Designing an antibody against a glutathione S-transferase domain-containing protein

How could one antibody satisfy a surface where glutamates, arginines and exposed backbone lay right beside aromatic rings, leucines and prolines? Covering the nonpolar groups risked burying their polar neighbors without partners. That was the problem posed by this site on a glutathione S-transferase domain-containing protein.

The target sequence was: MPKLPHIVHITERSLWEAAREAGTYEVSTRGRTLQEEGFIHFSTREQLPRIAALLYGDYEGPDELVVLVVDPALLGVPVRYDAMPPHGEEFPHVYGPVRVDAVVDVEPWG

The starting antibody Fv was: VH: QVQLQESGPGLVKPSQTLSLTCSFSGFSHSISSFSAGWIRQPSGKGLEWLAYINPMDNIFYNPSLKSRLTISKDTSKNQVSLKITSVTAADTAVYFCARLYEGKFVYWGQGTLVTVSS VL: DIQMTQSTSSLSASVGDRVTITCRASQRISSKLAWYQQKPGKAVKLLIYYASNLVSGVPSRFSGSGSGTDYTLTISSLQQEDFATYFCQQFRRIPLTFGQGTKLEIK

The predicted pose of the binder on its target:
Amino acid sequence: MPKLPHIVHITERSLWEAAREAGTYEVSTRGRTLQEEGFIHFSTREQLPRIAALLYGDYEGPDELVVLVVDPALLGVPVRYDAMPPHGEEFPHVYGPVRVDAVVDVEPWG
Amino acid sequence: QVQLQESGPGLVKPSQTLSLTCSFSGFSHSISSFSAGWIRQPSGKGLEWLAYINPMDNIFYNPSLKSRLTISKDTSKNQVSLKITSVTAADTAVYFCARLYEGKFVYWGQGTLVTVSS
Amino acid sequence: DIQMTQSTSSLSASVGDRVTITCRASQRISSKLAWYQQKPGKAVKLLIYYASNLVSGVPSRFSGSGSGTDYTLTISSLQQEDFATYFCQQFRRIPLTFGQGTKLEIK
Repeated sequence: MPKLPHIVHITERSLWEAAREAGTYEVSTRGRTLQEEGFIHFSTREQLPRIAALLYGDYEGPDELVVLVVDPALLGVPVRYDAMPPHGEEFPHVYGPVRVDAVVDVEPWG
Repeated sequence: QVQLQESGPGLVKPSQTLSLTCSFSGFSHSISSFSAGWIRQPSGKGLEWLAYINPMDNIFYNPSLKSRLTISKDTSKNQVSLKITSVTAADTAVYFCARLYEGKFVYWGQGTLVTVSS
Repeated sequence: DIQMTQSTSSLSASVGDRVTITCRASQRISSKLAWYQQKPGKAVKLLIYYASNLVSGVPSRFSGSGSGTDYTLTISSLQQEDFATYFCQQFRRIPLTFGQGTKLEIK
């Protein structure tokens, strides 16, 4: 089977550290949870700089931003590409909690 | 072509339950994969968000009406429904269904007028 | 709850004019603001999201700006089809709330 490309998610370091202790990461976009949205918004690496500017362009801290690098094969929940219509760019959406074991790298943003 | 179609009773008597249905067609994914909800607009007035249901079936209601609202979905029919109990004249409005994405109402139906009158 | 205020309820302008509609949030909303166009008898349209991002297919004469609590929608050269009511809406937190609307009337 062809390997699925890694998908990425920008977040605050403190949210990632809390997830490491809890076993799952459940934040979708800045200020919205998996429970509120029903999925976690991810990006491809190529999409990430524009999404970071969109979501965190006015971000002033105090926490640092990190990028979660996820192997979709390790997720155990559905991943589906979908867009904000009409004619929208498609993004990977993760339909469930992200197990910390599916996060294969954490990179600083910035 | 994407379409949202509201269906409602037109006229409801005070104290009864108002029931609305929204049918979704032309989307590449079923309603199981996106959020859908309801907004209303009384004549000559602003827009009021009522409820939404997301892909995990978590439900959020406007707190001002929460005790009277029920939202549900039927994925086999690709429909989302809203009930409002104990209606009064204040519930007279045009009712819109919409698809949500990150709290934005990205597609709207054309709306259906519901009048609460004796 | 976050209250959204559009201080101008009605605005008259001529075709070709530059029009600006304002919207204020009762607290900072981190640019989580959308603009909508409502015409009688038609479905409401999302024009702008995240304060300044134009939805694909919306004419380029529409633009949005602002941050914090103060946001604007601008139509750079008003067309006859732009006669409508315009609403802002915050999506920072539940309950989702709208401004009261600004009705744009063409002279």

The prefixes H: and L: mark the antibody's heavy and light chains, and target residues have no prefix. Numbering is sequential along each chain rather than by an antibody scheme. Every structure, and every gain, loss or tie, was a computational estimate, not a measurement. Each candidate was made from, and compared with, the best design so far, called the reference.

(1) The first candidate combined H:Met56→His in CDR-H2 with H:Gly103→Lys in CDR-H3. The methionine had rested against Leu34 and Gly38, while the glycine had grazed Arg32 and Glu37. The modelled interface deteriorated sharply. No reliable pose emerged, so the new contacts were unknown. A polar ring on a nonpolar patch could have been responsible, as could a long side chain where there had been none.

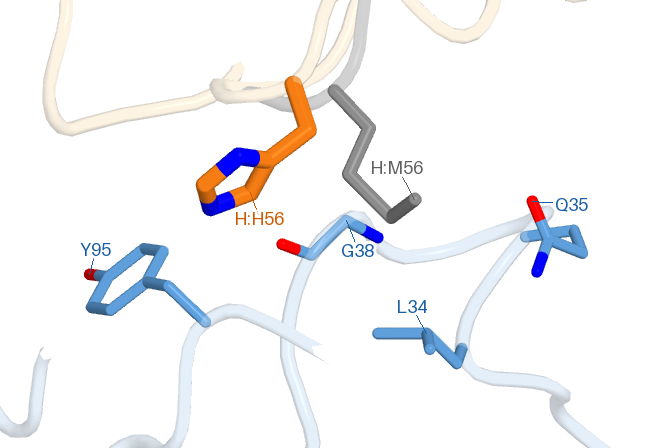
H:Met56→His is overlaid on the earlier pose, with the old side chain gray, the new one orange, and target residues Leu34, Gln35, Gly38 and Tyr95 blue. The close-ups each come from a single predicted structure, whose polar contacts are dashed; the description keeps to bonds found in a majority of the models.

(2) Next came H:Met56→Ile, again facing Leu34 and Gly38, with H:Glu102→Phe in CDR-H3, where the glutamate's backbone had hydrogen-bonded to Glu37. The result was another large deterioration, and the antibody could not be placed with confidence. Isoleucine's branching near the backbone or phenylalanine's bulk may have fitted poorly, but the two effects could not be separated.

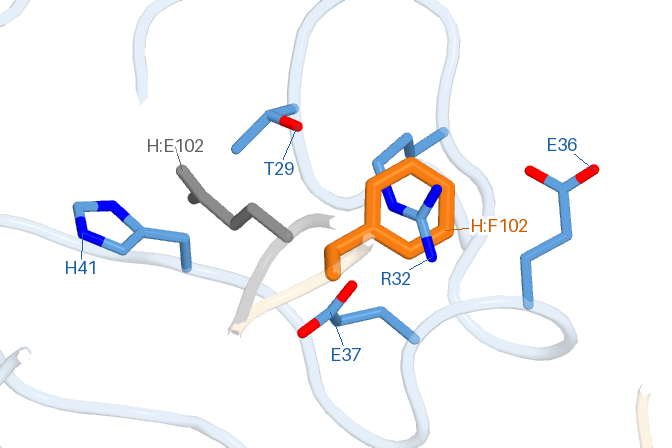
H:Glu102→Phe is overlaid on the earlier pose near target residues Thr29, Arg32, Glu37 and His41.

(3) This candidate paired H:His29→Glu in CDR-H1 with H:Met56→Leu. The histidine had touched Asp82 and hydrogen-bonded to the Tyr81 backbone, and the methionine had covered Leu34 and Gly38. The modelled interface improved, and both mutations entered the reference. Leucine kept methionine's partners, and H:Tyr107 gained contact with Pro86. The glutamate sat near the like charge of Asp82, which hardly explained a gain, so perhaps leucine helped by covering the same patch with less flexibility.

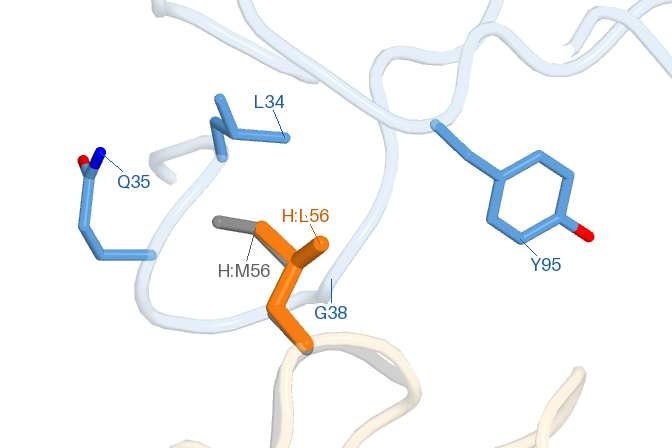
H:Met56→Leu is shown with target residues Leu34, Gln35, Gly38 and Tyr95.

(4) H:Asn58→Thr and H:Phe60→His changed the part of CDR-H2 facing a target helix. The asparagine had hydrogen-bonded to the Gln35 backbone, and the phenylalanine had leaned on Gln35 and Glu36. The modelled interface was essentially unchanged, so the reference stayed. Threonine bonded to Gln35, while histidine took over the backbone bond and still touched Glu36, apparently an even trade.

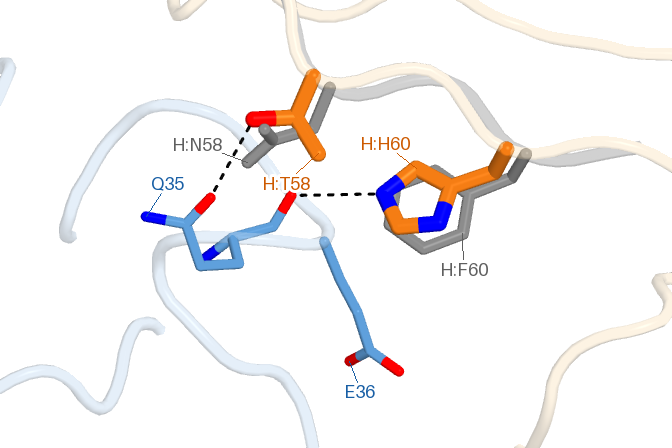
H:Asn58→Thr and H:Phe60→His appear beside target residues Gln35 and Glu36.

(5) In CDR-H3, H:Glu102→Arg came with H:Tyr107→Phe. The glutamate had lain against Glu37 and bonded to it through its own backbone, and the tyrosine had covered Pro85 and Pro86. The modelled interface deteriorated severely, leaving no trustworthy pose. Arginine might have complemented Glu37, but Arg32 was also nearby and may have repelled it. A cost from losing the tyrosine hydroxyl could not be excluded.

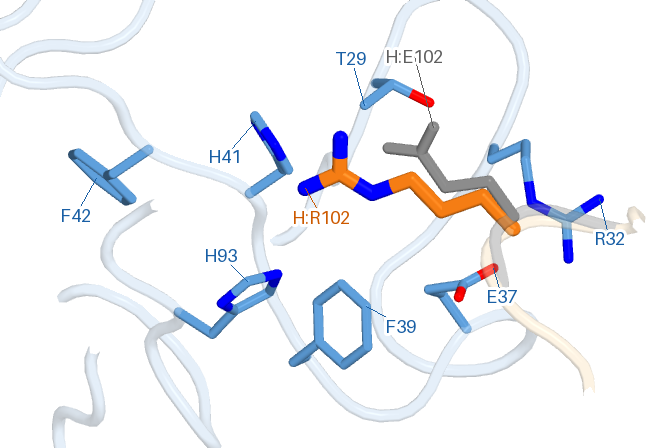
H:Glu102→Arg is overlaid on the earlier pose among target residues Thr29, Arg32, Glu37 and Phe39.

(6) The next pair was H:Ser33→Ala in CDR-H1 and H:Glu102→Leu. The serine had only brushed Arg80 and Tyr95, and the glutamate's partner had been Glu37. Here the modelled interface improved, and both mutations were carried forward. Alanine contacted Arg80 and made a backbone hydrogen bond to Tyr95. Leucine kept the backbone bond to Glu37 and nestled among Thr29, Arg32, Glu37 and Phe39, although H:Arg99 loosened from Pro85. Replacing an acid beside Glu37 with a medium-sized hydrocarbon plausibly helped, but alanine may have shared the credit.

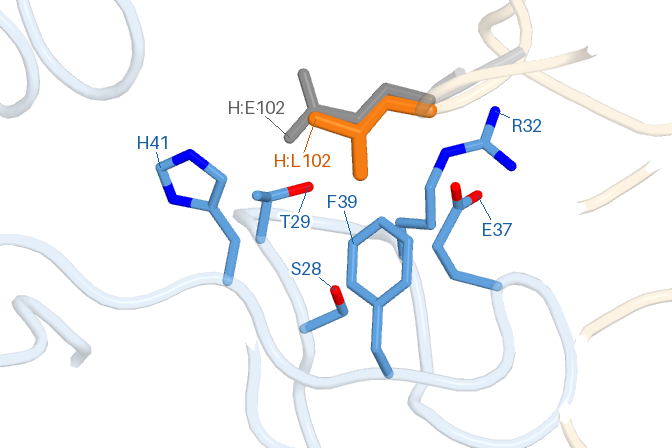
H:Glu102→Leu is shown with target residues Thr29, Arg32, Glu37 and Phe39.

(7) H:Gly103→Glu and H:Val106→Ile both lay in CDR-H3, where the glycine had skirted Arg32 and Glu37 and the valine had met Pro85. A steep deterioration of the modelled interface followed. The glutamate formed a salt bridge with Arg32 but also approached the negative Glu37, and H:Leu102 lost its backbone bond to that residue. Isoleucine merely grazed Met84. One new salt bridge apparently could not pay for the disruption around it.

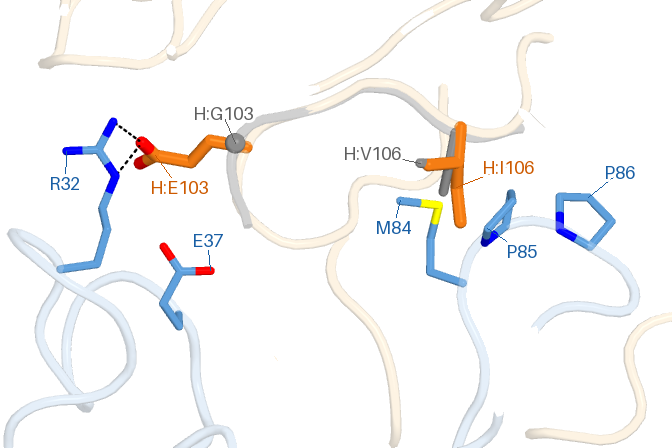
H:Gly103→Glu and H:Val106→Ile appear with target residues Arg32, Glu37, Met84 and Pro85.

(8) In CDR-L2, L:Val55→Tyr accompanied L:Ser56→Glu. The valine had rested on Pro86, and the serine had scarcely reached Pro86 and His87. The modelled interface held about level, and neither mutation was kept. Both new residues touched Pro85, while H:Tyr101, H:Val106 and H:Tyr107 lost it, the latter two gaining contacts with Met84. The contacts on this loop seemed mostly to have been redistributed.

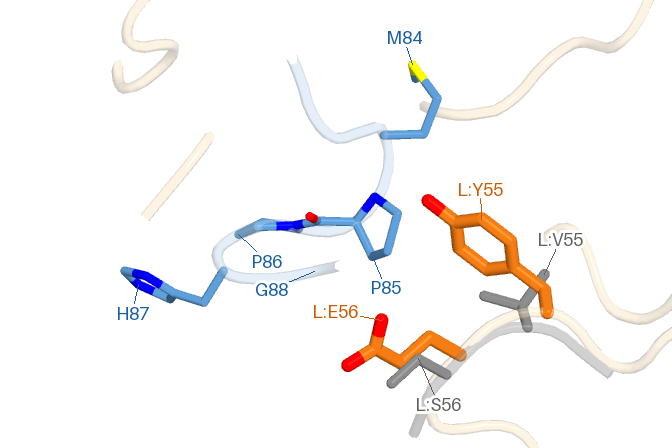
L:Val55→Tyr and L:Ser56→Glu are shown along target residues Met84 to Gly88.

(9) This candidate carried H:Arg99→Tyr and H:Tyr107→Thr, at opposite ends of CDR-H3. The arginine had been in faint contact with Pro85, whereas the tyrosine had lain across Pro85 and Pro86. There was little change in the modelled interface, and the reference stood. The new tyrosine reached Met84 and H:Ala33 settled against Tyr95, which may have offset threonine's lack of a lasting contact.

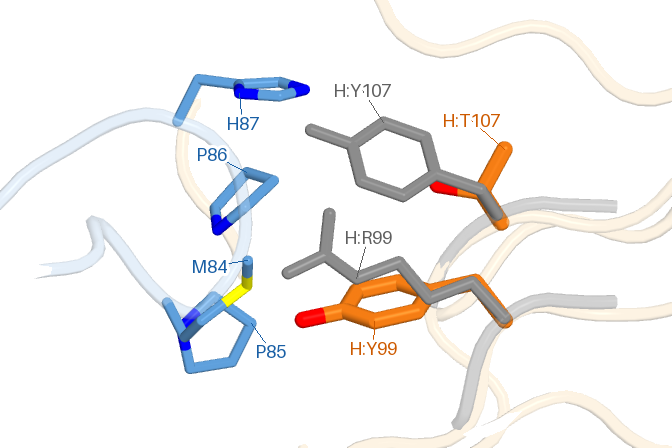
H:Arg99→Tyr and H:Tyr107→Thr appear beside target residues Met84 to His87.

(10) H:Phe60→Leu was combined with H:Tyr101→His in CDR-H3. The phenylalanine had touched Gln35 and Glu36. The tyrosine had sat among Phe39, Met84, Pro85 and His93, hydrogen-bonding to His41 and His93. The modelled interface deteriorated. Leucine retained Glu36, but histidine held only Met84 and made neither bond. Elsewhere, H:Tyr52 gained a bond to Arg32 and H:Ala33 lost Arg80. The likelier cause was the loss of tyrosine's larger ring and hydroxyl.

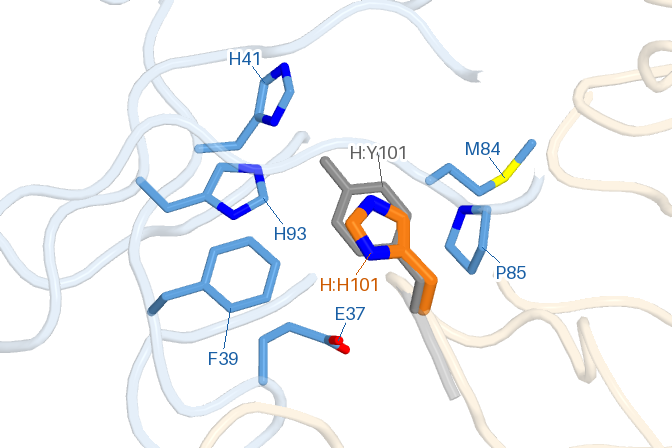
H:Tyr101→His is shown among target residues Phe39, His41, Met84, Pro85 and His93.

(11) Then came H:Ala33→Asn and H:Leu56→Trp. The alanine had contacted Arg80 and bonded to Tyr95 through its backbone, and the leucine had covered Leu34 and Gly38. The modelled interface deteriorated greatly. Yet all those contacts survived, and tryptophan even added Gly96 and Pro97. The contacts did not explain the result, though strain from accommodating the large ring was one possibility.

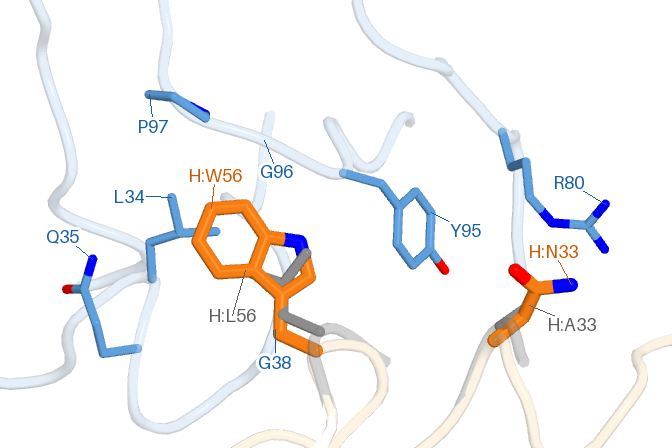
H:Ala33→Asn and H:Leu56→Trp appear with target residues Leu34, Gly38, Arg80 and Tyr95 to Pro97.

(12) H:Phe60→Leu returned, now with L:Lys32→Gln in CDR-L1. The phenylalanine had lain against Gln35 and Glu36, and the lysine had hydrogen-bonded to the Arg30 backbone. This pairing improved the modelled interface and became the reference. Leucine kept Glu36, and glutamine preserved the backbone bond. H:Tyr52 bonded to Arg32, H:Leu56 reached Tyr95 and H:Glu29 no longer sat close to Asp82, although H:Ala33 lost its contacts. Removing a positive charge near Arg30 may have helped. So may the H:Tyr52 bond, which appeared in both candidates carrying H:Leu60.

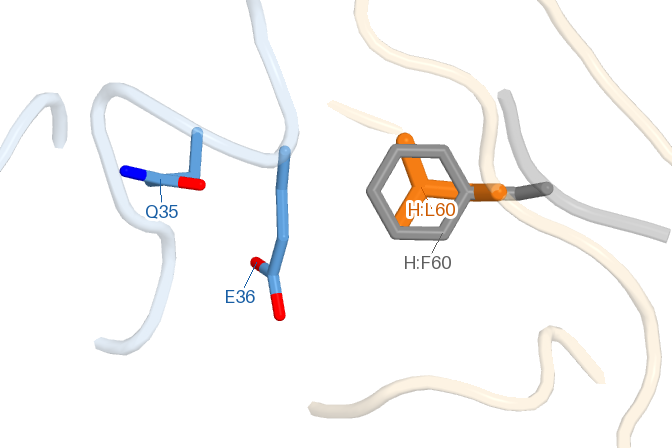
H:Phe60→Leu is shown beside target residues Gln35 and Glu36.

(13) In CDR-H2, H:Tyr52→Arg was paired with H:Asn58→Tyr. The tyrosine had touched Glu36 and hydrogen-bonded to its backbone and to Arg32, while the asparagine had bonded to the Gln35 backbone. The modelled interface deteriorated by a wide margin. Arginine kept only the Glu36 backbone bond, and the new tyrosine touched Gln35 without bonding. L:Gln32 also lost its bond to Arg30. Broken hydrogen bonds and a positive charge near Arg32 were both plausible causes.

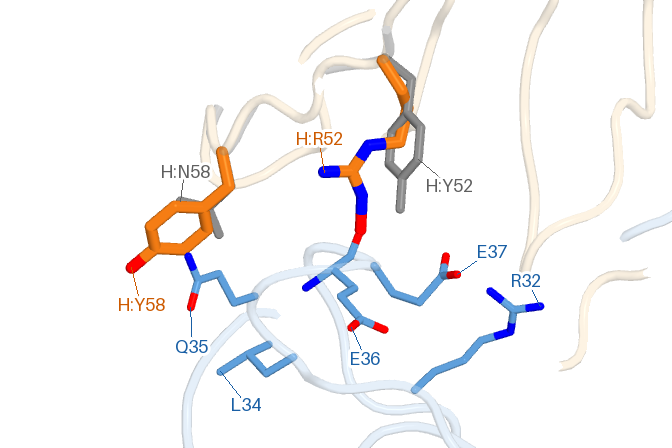
H:Tyr52→Arg and H:Asn58→Tyr appear with target residues Arg32, Gln35 and Glu36.

(14) H:Tyr52→Ser and L:Tyr50→Met each removed an aromatic ring. The first had engaged Arg32 and Glu36, and the second, in CDR-L2, had spanned Leu54 and Leu55 on a target helix. Without them the modelled interface deteriorated. Serine made no persistent contact, methionine reached only Leu54, and H:Leu56 lost Tyr95. Lost coverage at either site could have accounted for the decline.

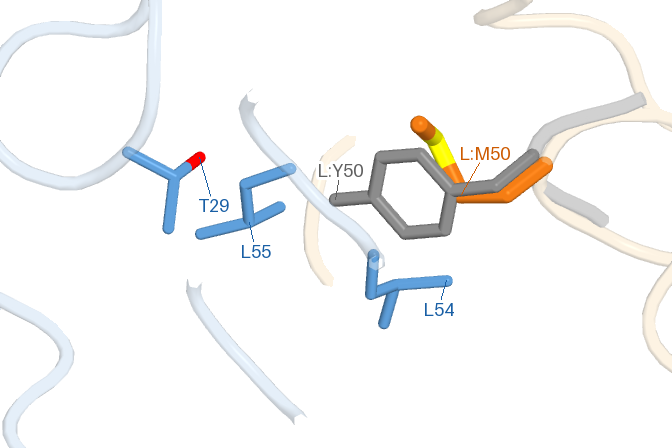
L:Tyr50→Met is shown with target residues Thr29, Leu54 and Leu55.

(15) L:Ser30→Gln in CDR-L1 came with L:Arg93→Thr in CDR-L3. The serine had just skimmed Arg30 and Asp58, and the arginine had lacked a stable target partner. The modelled interface stayed much the same, and the reference was retained. Glutamine leaned on Arg30 while threonine remained unengaged, suggesting that both positions were peripheral.

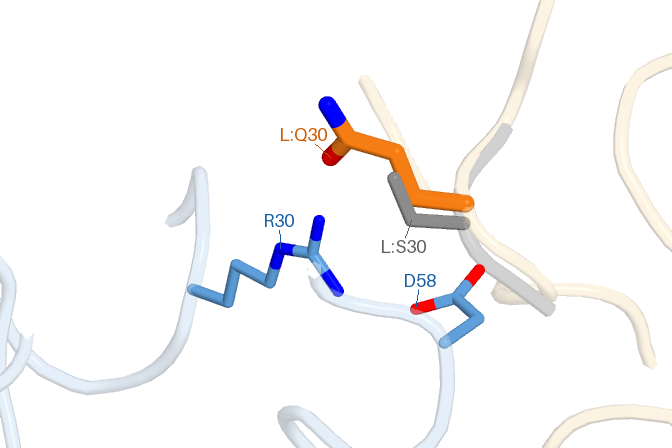
L:Ser30→Gln appears beside target residues Arg30 and Asp58.

The best design overall was candidate 12, whose modelled interface was confidently placed and greatly improved over the start. It carried H:His29→Glu, H:Ser33→Ala, H:Met56→Leu, H:Phe60→Leu, H:Glu102→Leu and L:Lys32→Gln.

Its sequence was: VH: QVQLQESGPGLVKPSQTLSLTCSFSGFSESISAFSAGWIRQPSGKGLEWLAYINPLDNILYNPSLKSRLTISKDTSKNQVSLKITSVTAADTAVYFCARLYLGKFVYWGQGTLVTVSS VL: DIQMTQSTSSLSASVGDRVTITCRASQRISSQLAWYQQKPGKAVKLLIYYASNLVSGVPSRFSGSGSGTDYTLTISSLQQEDFATYFCQQFRRIPLTFGQGTKLEIK

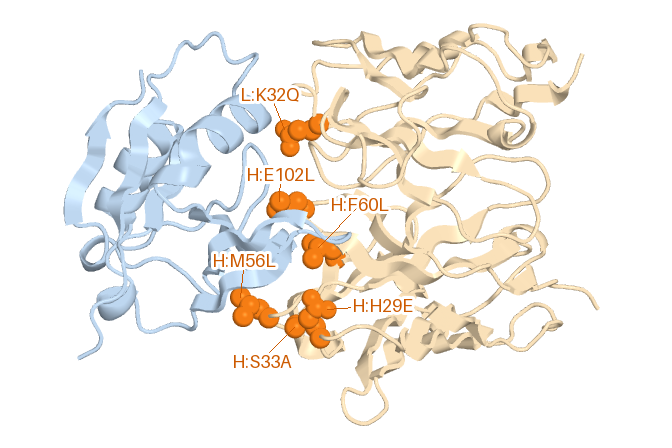
The final complex has the target in pale blue, the antibody in pale orange, and side chains that differ from the start as orange spheres.

What, then, did this target want? Because mutations always came in pairs, each preference remained an inference. The predictions favored tyrosines at H:101, against Phe39, Met84 and His93, and at H:52, against Arg32 and Glu36, where each combined packing with hydrogen bonding. They favored medium-sized nonpolar leucines at H:56 and H:102, and accommodated another at H:60. Neutral amides suited the target's exposed backbone, with H:Asn54 and H:Asn58 at Gln35 and L:Gln32 at Arg30. L:Tyr50 covered the target's leucine pair, while packing around Pro85 and Pro86 tolerated some rearrangement.

The predictions disfavored candidates that replaced either key heavy-chain tyrosine or put a charged side chain of either sign in place of H:Gly103. The same held for histidine, isoleucine or tryptophan at H:56, and for phenylalanine or arginine at H:102. With Arg32 and Glu37 so close together, they favored snug, uncharged packing over added charge or bulk.